# Side-chain swaps in a nanobody against a Pleurocapsales phosphorylase

The target was a phosphorylase from Pleurocapsales, or possibly one domain of it. The site was a largely helical, hydrophobic surface, formed by a stretch near the C-terminus and a few residues near the N-terminus.

Target sequence: MLINTIVVPQGAEYQAVCRGLLKAQVDGIQVIAIPIGVRHISQVLANYSEQIDSWANVLIMGLCGSLSDSYTVQDSVLIKSCQDLNHNLIDLDAELTAKIQQKLSIDLVNALTSDRIITQAKDKLILAQQYPTTIVEMEGYSYIKELQRQGISVAMVRVVSDDLRGDLPNLNQAIDSQGNLKTLPLAISFIKQPLAAIRLIKGSLAGLKALEEITTKLFNV

Starting nanobody: QVQLVETGGGSVQAGDSLTLSCAASERISSFVIIGWYRQVPGKEREPVAALDLVFLTTNYADSVEGRFTISRDNAKNTMYLRMSSLKPEDTAVYYCAALRLTDEPSFKDYWGQGTQVTVSS

Backbone model:
């Protein structure tokens, strides 16, 4: 396995990846926790400036929303290309991506990076009409661009935690400008929209279990 | 009925450390958010620390960042607030709190009775 570094959102996603690696009994994989979203990416990467010289092949991992009826909660996908909301496009490393695809046998799709959580199913359908992308997440485009600028080969795997079958609670007020999830606004959103919150919780927990499992599968010998 | 019971409060000197415990009558894993609040007499109750059990993120009030740590022990059904480098300004009644998904389905918050922490200079 050529991957020596995994970049993953902090918190439960990070811990799911770490559990997956432990189950695979693999050594030598550095796991880097990042804040939610792409604000302050240069400062985030500056904190790893000493380690980044050792990053050869980087895998970005995490959860995502599905923009397509073809993918539902727990589905894992491999990303071929990623674009931002301004239609700027970047390709993942073709050779690294092909090796991961051989190991995992999962579908190859395109990703949209958003500056916000897309909580309404109707808004996901609008994005699907505006962008030729199958999933939406909050980190990919900017991290891929910056890591590739430094000569690093990058691939990305995402696991669906929310899909077109229902709405999430309004979570965007719960994410601060630093990409940290604020628990009091989160609690209020759960109380105001309990059915949507249950969907979020169940989808996130199912997605996190699948994230752990796909990590183990990728790194198991 | 979920019950939360705080222990570990008391009087200490500035610079000391103190750990508060909150025993829950239900498994900690049944909550989605757990936290600690504090209240100085005559003032509004304010958040101190919170832990989201779905996304595993922590938040701290600016005044306690770097000094306080929230944690839990699922086996003991207990959440903790480790307080270090205590200041007289940390003097307050401390409450543990939890948010739980109920069967109806809805969310309900639960609060402990509070424990006094007094920090003298």
């Amino acid at each position: 396995m050529l991957i020596n570094t995994i970049v993953v959102p902090q918190g439960a996603e990070y811990q799911a990846v770490c559990r997956g690696l432990l189950k695979a009994q693999v050594d030598g994989i550095q796991v880097i926790a990042i804040p939610i979203g792409v604000r302050h990416i240069s400062q985030v990467l500056a904190n790893y400036s000493e380690q980044i010289d050792s990053w050869a092949n980087v895998l970005i991992m995490g959860l995502c929303g599905s923009l397509s009826d073809s993918y539902t909660v727990q589905d894992s996908v491999l990303i071929k290309s990623c674009q931002d909301l301004n239609h700027n496009l970047i390709d993942l490393d073709a050779e690294l991506t092909a090796k991961i695809q051989q190991k995992l046998s999962i579908d190859l799709v395109n990703a949209l990076t958003s500056d916000r959580i897309i909580t309404q199913a109707k808004d996901k359908l609008i994005l699907a009409q505006q962008y030729p992308t199958t999933i939406v997440e909050m980190e990919g485009y900017s991290y891929i661009k910056e890591l590739q600028r430094q000569g690093i080969s990058v691939a990305m795997v995402r696991v669906v935690s929310d899909d077109l079958r229902g709405d999430l609670p309004n979570l965007n007020q719960a994410i601060d400008s630093q990409g940290n999830l604020k628990t009091l606004p989160l609690a209020i959103s759960f109380i105001k929209q309990p059915l949507a919150a249950i969907r979020l919780i169940k989808g996130s927990l199912a997605g996190l279990k699948a994230l752990e499992e796909i990590t183990t599968k990728l790194f198991n010998v | 009925q979920v019950q939360l019971v705080e222990t570990g409060g008391g009087s200490v000197q500035a610079g000391d450390s103190l750990t508060l415990s909150c025993a829950a009558s239900e498994r900690i894993s049944s909550f989605v958010i757990i936290g600690w609040y504090r209240q100085v007499p005559g003032k509004e109750r304010e958040p101190v620390a919170a832990l989201d059990l779905v996304f595993l993120t922590t938040n701290y009030a600016d005044s306690v960042e770097g000094r306080f740590t929230i944690s839990r022990d699922n086996a003991k059904n207990t959440m903790y607030l480790r307080m270090s480098s205590l200041k007289p300004e940390d003097t307050a009644v401390y409450y543990c709190a939890a948010l739980r998904l109920t069967d109806e389905p809805s969310f309900k918050d639960y609060w402990g009775q509070g424990t006094q922490v007094t920090v003298s200079s």

Numbering runs sequentially along each chain, without an antibody scheme. The site comprised target G11, A12, Q15 and much of L181 to L208, facing mainly the nanobody's CDR2 and CDR3 loops. Each variant made one swap in the working design, the best so far. All structures and effects described here are model predictions, untested by experiment.

## L101F

Swapping CDR3's L101 for phenylalanine was predicted to be strongly deleterious. The leucine had rested against target I198, whereas the variant could not be placed reliably. A rigid ring may have fitted that spot less well than a smaller, more flexible chain.

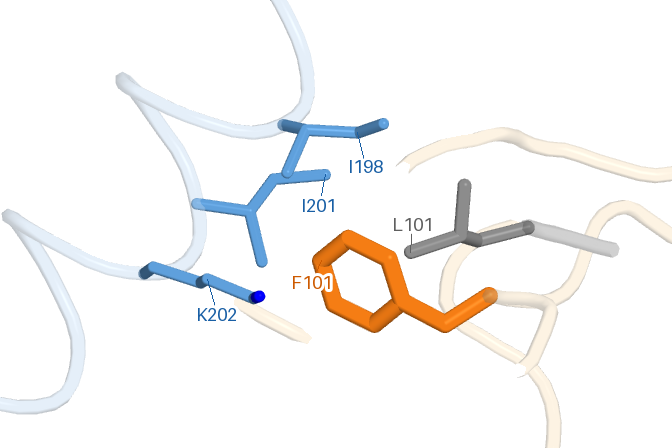
L101F near target I198, I201 and K202, with the old side chain gray, the new one orange and target residues blue. Only one of the repeated predictions is pictured each time, with dashes for its possible hydrogen bonds; a bond that most other predictions lack is treated as absent in the text.

## L56G

With glycine replacing L56 in CDR2, computed binding went down sharply. Leucine had covered target A12 and Q15, and no convincing binding mode emerged without it. Lost packing and a looser backbone could both have contributed.

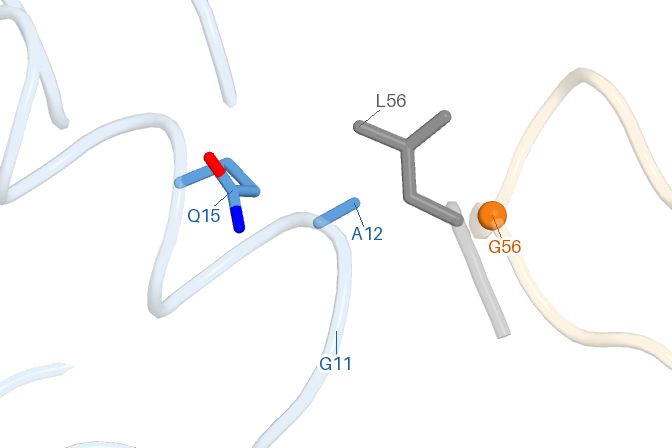
L56G beside target G11, A12 and Q15.

## F55Q

The modelled interface deteriorated badly when CDR2's F55 became glutamine. Phenylalanine had nestled among target L181, L186 and L200 while making a backbone-to-backbone hydrogen bond with A12. The new contacts were uncertain, but a polar amide was probably a poor partner for those leucines.

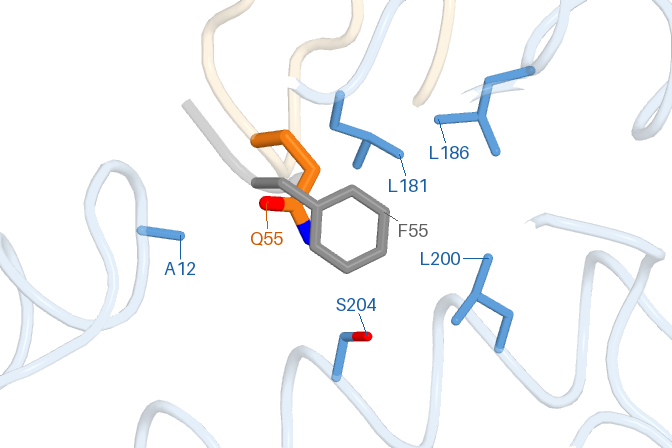
F55Q with target A12, L181, L186, L200 and S204.

## T57S

The CDR2 swap T57S was predicted to be beneficial. Threonine had only grazed target L181 and T183, while serine hydrogen-bonded to the backbone of L181. Dropping the methyl group may have let the hydroxyl turn toward its partner. S57 entered the working design.

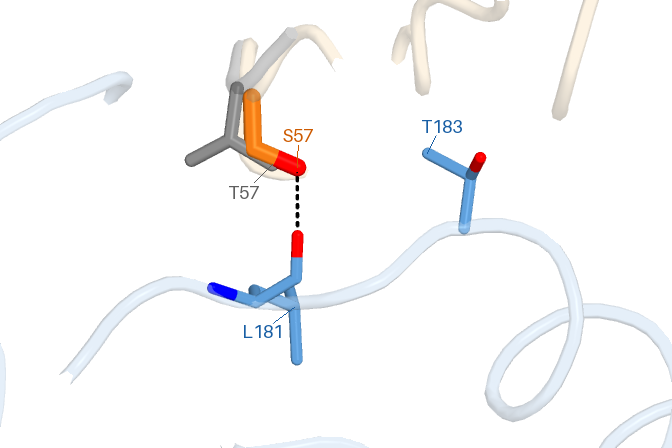
T57S next to target L181 and T183.

## L99G

Computed binding fell steeply with L99G in CDR3. In the working design, leucine had lain against target A187 and I191. Glycine left the nanobody's placement unclear, perhaps because removing the side chain opened a gap over this nonpolar patch.

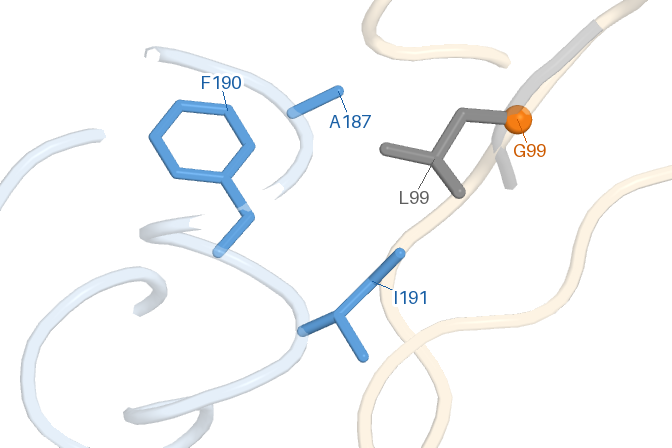
L99G overlaid on the earlier design's pose, with target A187, F190 and I191.

## V54Y

Tyrosine in place of CDR2's V54 made the modelled interface much worse. Valine had met target I201, an aliphatic partner like itself. The variant yielded no dependable arrangement, and its long, hydroxyl-tipped ring may have been too bulky beside the target helix.

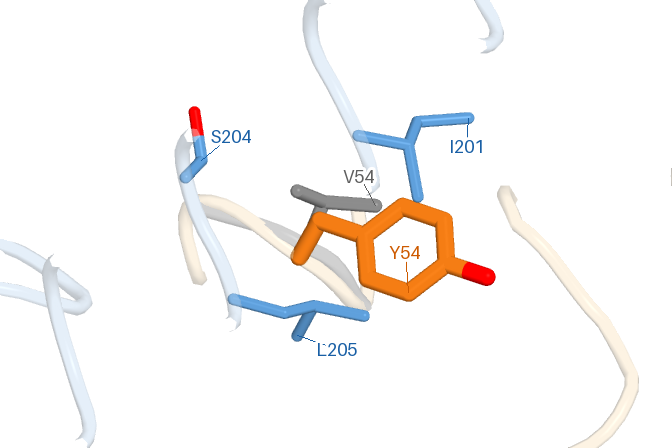
V54Y facing target I201, S204 and L205.

## F55T

Threonine at CDR2 position 55 was predicted to be highly deleterious. F55 had kept its backbone bond to target A12 and now touched S204 as well as L181, L186 and L200. Threonine's contacts could not be assigned, but it was probably too short to span that surface.

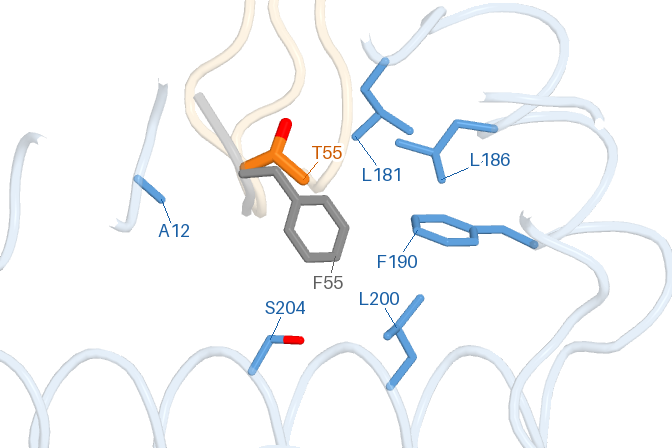
F55T laid onto the earlier design's pose, among target A12, L181, L186, F190, L200 and S204.

## P105Y

Changing CDR3's P105 to tyrosine sent computed binding far down. Proline had leaned on target I198, and the variant's bound geometry was unresolved. Because proline restricts the backbone, the swap may have disturbed the loop's shape as well as adding bulk.

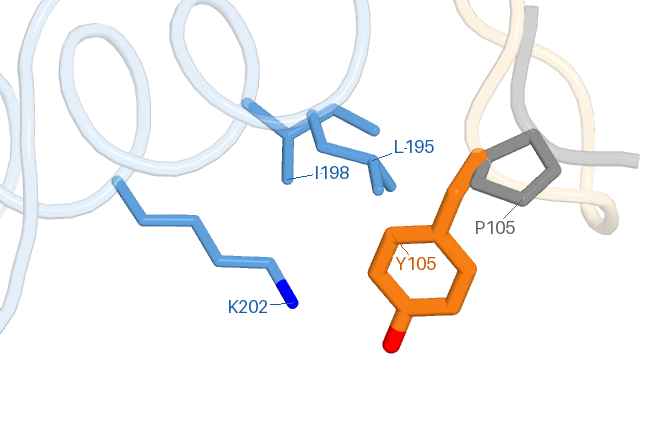
P105Y near target L195, I198 and K202.

## D109Y

The modelled interface improved with D109Y in CDR3. Aspartate had made no lasting contact with the target, but tyrosine reached target A187. Its ring plausibly extended the nonpolar contact area in a way a short, charged group could not. Y109 was carried forward alongside S57.

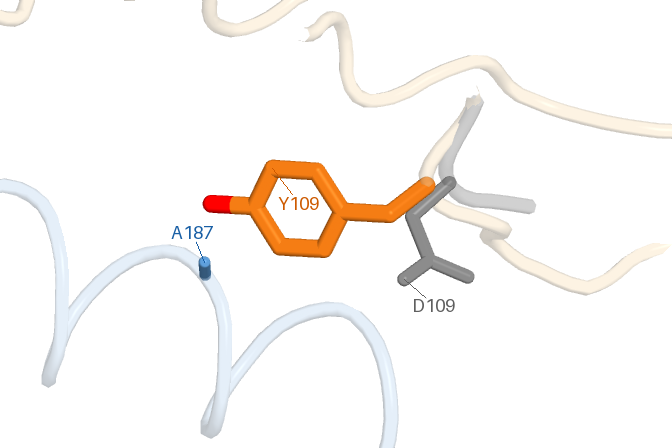
D109Y beside target A187.

## D52K

Reversing a CDR2 charge with D52K was predicted to be very deleterious. Aspartate had sat against target L186, while lysine gave no trustworthy complex. That contact does not explain the loss, and length and charge were both possible causes.

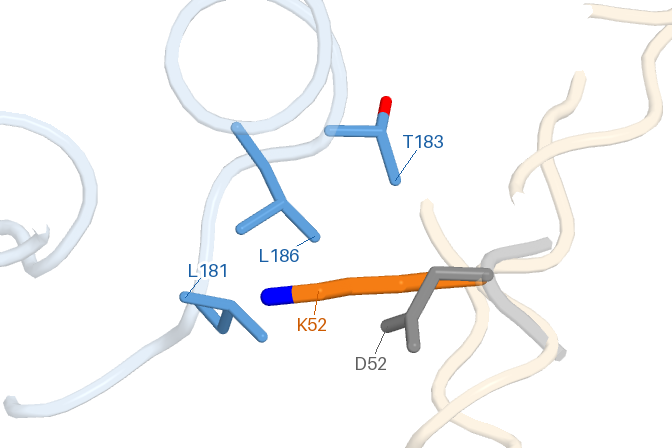
D52K superimposed on the earlier design's pose, with target L181, T183 and L186.

## F107W

Computed binding dropped greatly when CDR3's F107 became tryptophan. Phenylalanine had been surrounded by target F190, I191, P194, A197, I198 and I201. The variant could not be positioned with any certainty, suggesting that this hydrophobic pocket had little room for a double ring.

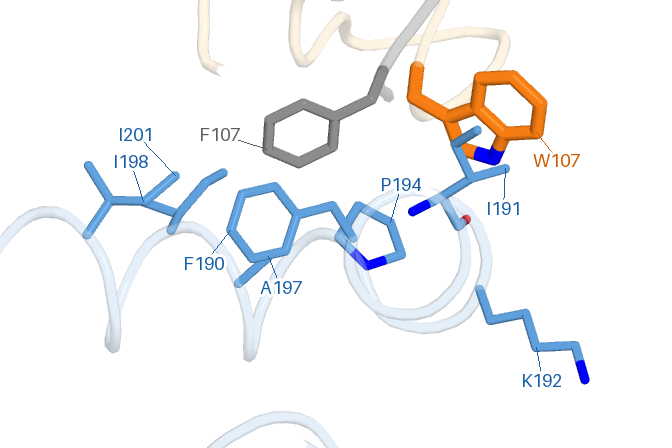
F107W on the earlier design's pose, amid target F190, I191, P194, A197, I198 and I201.

## F55L

With leucine at CDR2 position 55, the modelled interface deteriorated severely. F55 had bonded to the backbone of target A12 and contacted L181, L186, L200 and S204; where leucine would sit was unclear. Hydrophobicity alone seemed insufficient, pointing to the ring's size or flat shape.

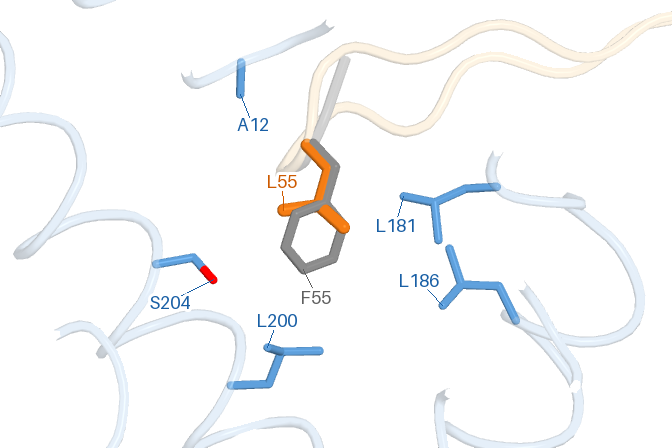
F55L with target A12, L181, L186, L200 and S204.

## S106R

The CDR3 swap S106R was predicted to be markedly deleterious. Serine had merely brushed target P194, so lost contact hardly explains the result. Arginine produced no credible binding mode, possibly because its bulk or charge disturbed the loop between the nanobody's P105 and F107.

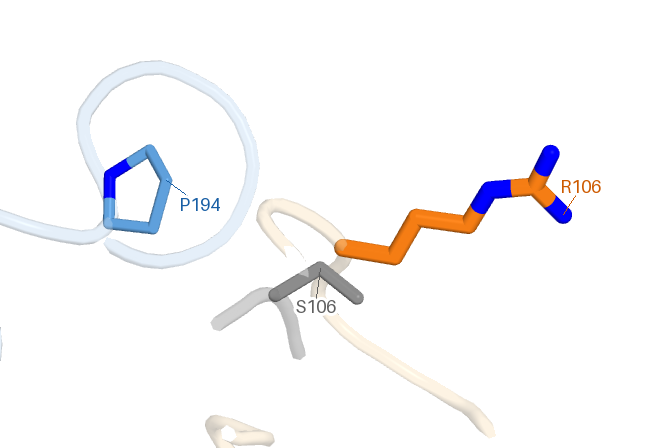
S106R overlaid on the earlier design's pose, near target P194.

## L56S

Serine in place of CDR2's L56 lowered computed binding by a wide margin. Leucine had lain across target G11, A12 and Q15, and the variant's placement was doubtful. Since glycine had fared similarly, missing nonpolar bulk seemed a likelier explanation than flexibility alone.

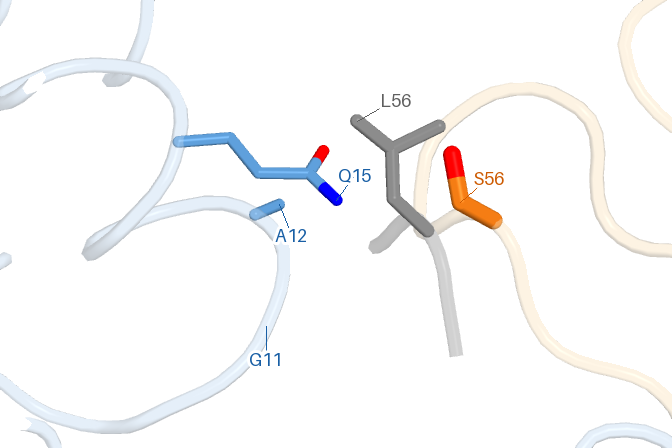
L56S facing target G11, A12 and Q15.

## F107H

The modelled interface worsened greatly with histidine at CDR3 position 107. Phenylalanine had filled the pocket lined by target F190, I191, P194, A197, I198 and I201, whereas the smaller, more polar ring found no clear seat. Together with F107W, this suggested that both size and nonpolar character mattered.

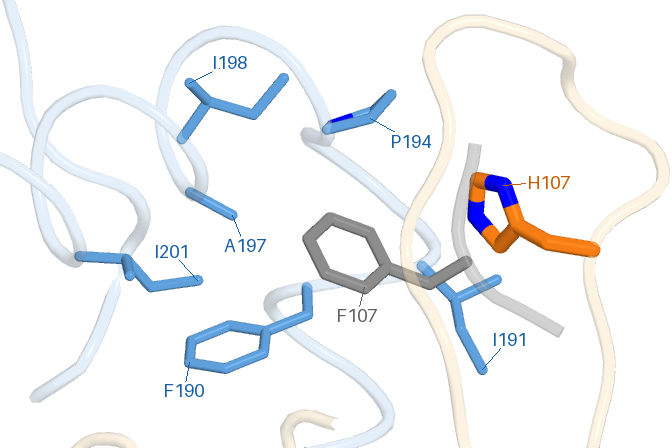
F107H laid onto the earlier design's pose, with target F190, I191, P194, A197, I198 and I201.

## V54I

Computed binding went up with V54I in CDR2. Isoleucine kept valine's contact with target I201 and also reached L205. One extra carbon apparently suited a space where tyrosine had not fitted, and I54 joined the working design.

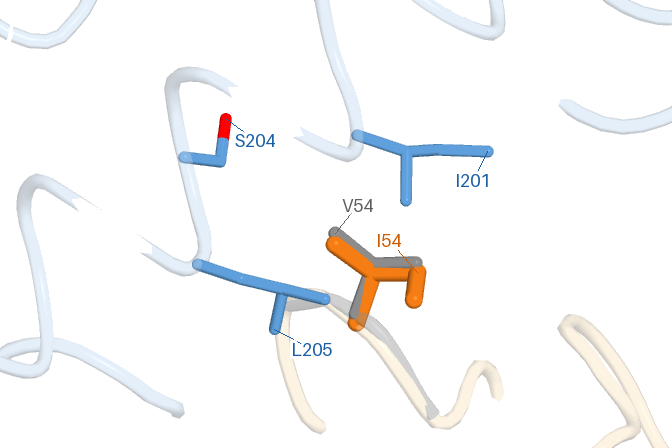
V54I beside target I201, S204 and L205.

## V54I+T57S+D109Y

The best design overall was V54I+T57S+D109Y. Its predicted binding was far better than the starting nanobody's, and its interface was modelled with confidence.

Final nanobody: QVQLVETGGGSVQAGDSLTLSCAASERISSFVIIGWYRQVPGKEREPVAALDLIFLSTNYADSVEGRFTISRDNAKNTMYLRMSSLKPEDTAVYYCAALRLTDEPSFKYYWGQGTQVTVSS

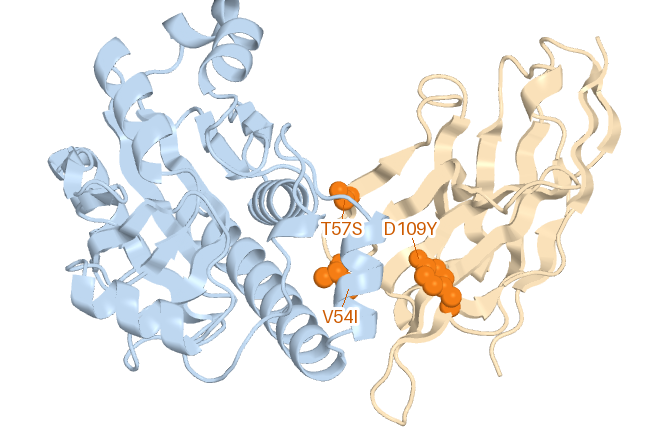
The whole complex, with the target pale blue, the nanobody pale orange and the V54I, T57S and D109Y side chains as orange spheres.

## What this target wants from a binder

The predictions favored closely fitted hydrophobic side chains. Phenylalanine was preferred at binder position 55, against target L181, L186 and L200, and at binder position 107, in the pocket between target F190 and I201. Binder L56, L99, L101 and P105 supplied the surrounding packing. Binder V32, I33 and A50 also made contact, and N59 hydrogen-bonded to target L181 and T183, but these positions were never varied.

Around that core, the models favored additions to the binder's reach: isoleucine at 54 for target L205, serine at 57 for the backbone of target L181, and tyrosine at 109 for target A187.

They argued against shrinking binder L56 or L99, replacing F55 or F107 even with the similar residues tried, placing bulky rings at 54, 101 or 105, and introducing long, positively charged side chains at 52 or 106.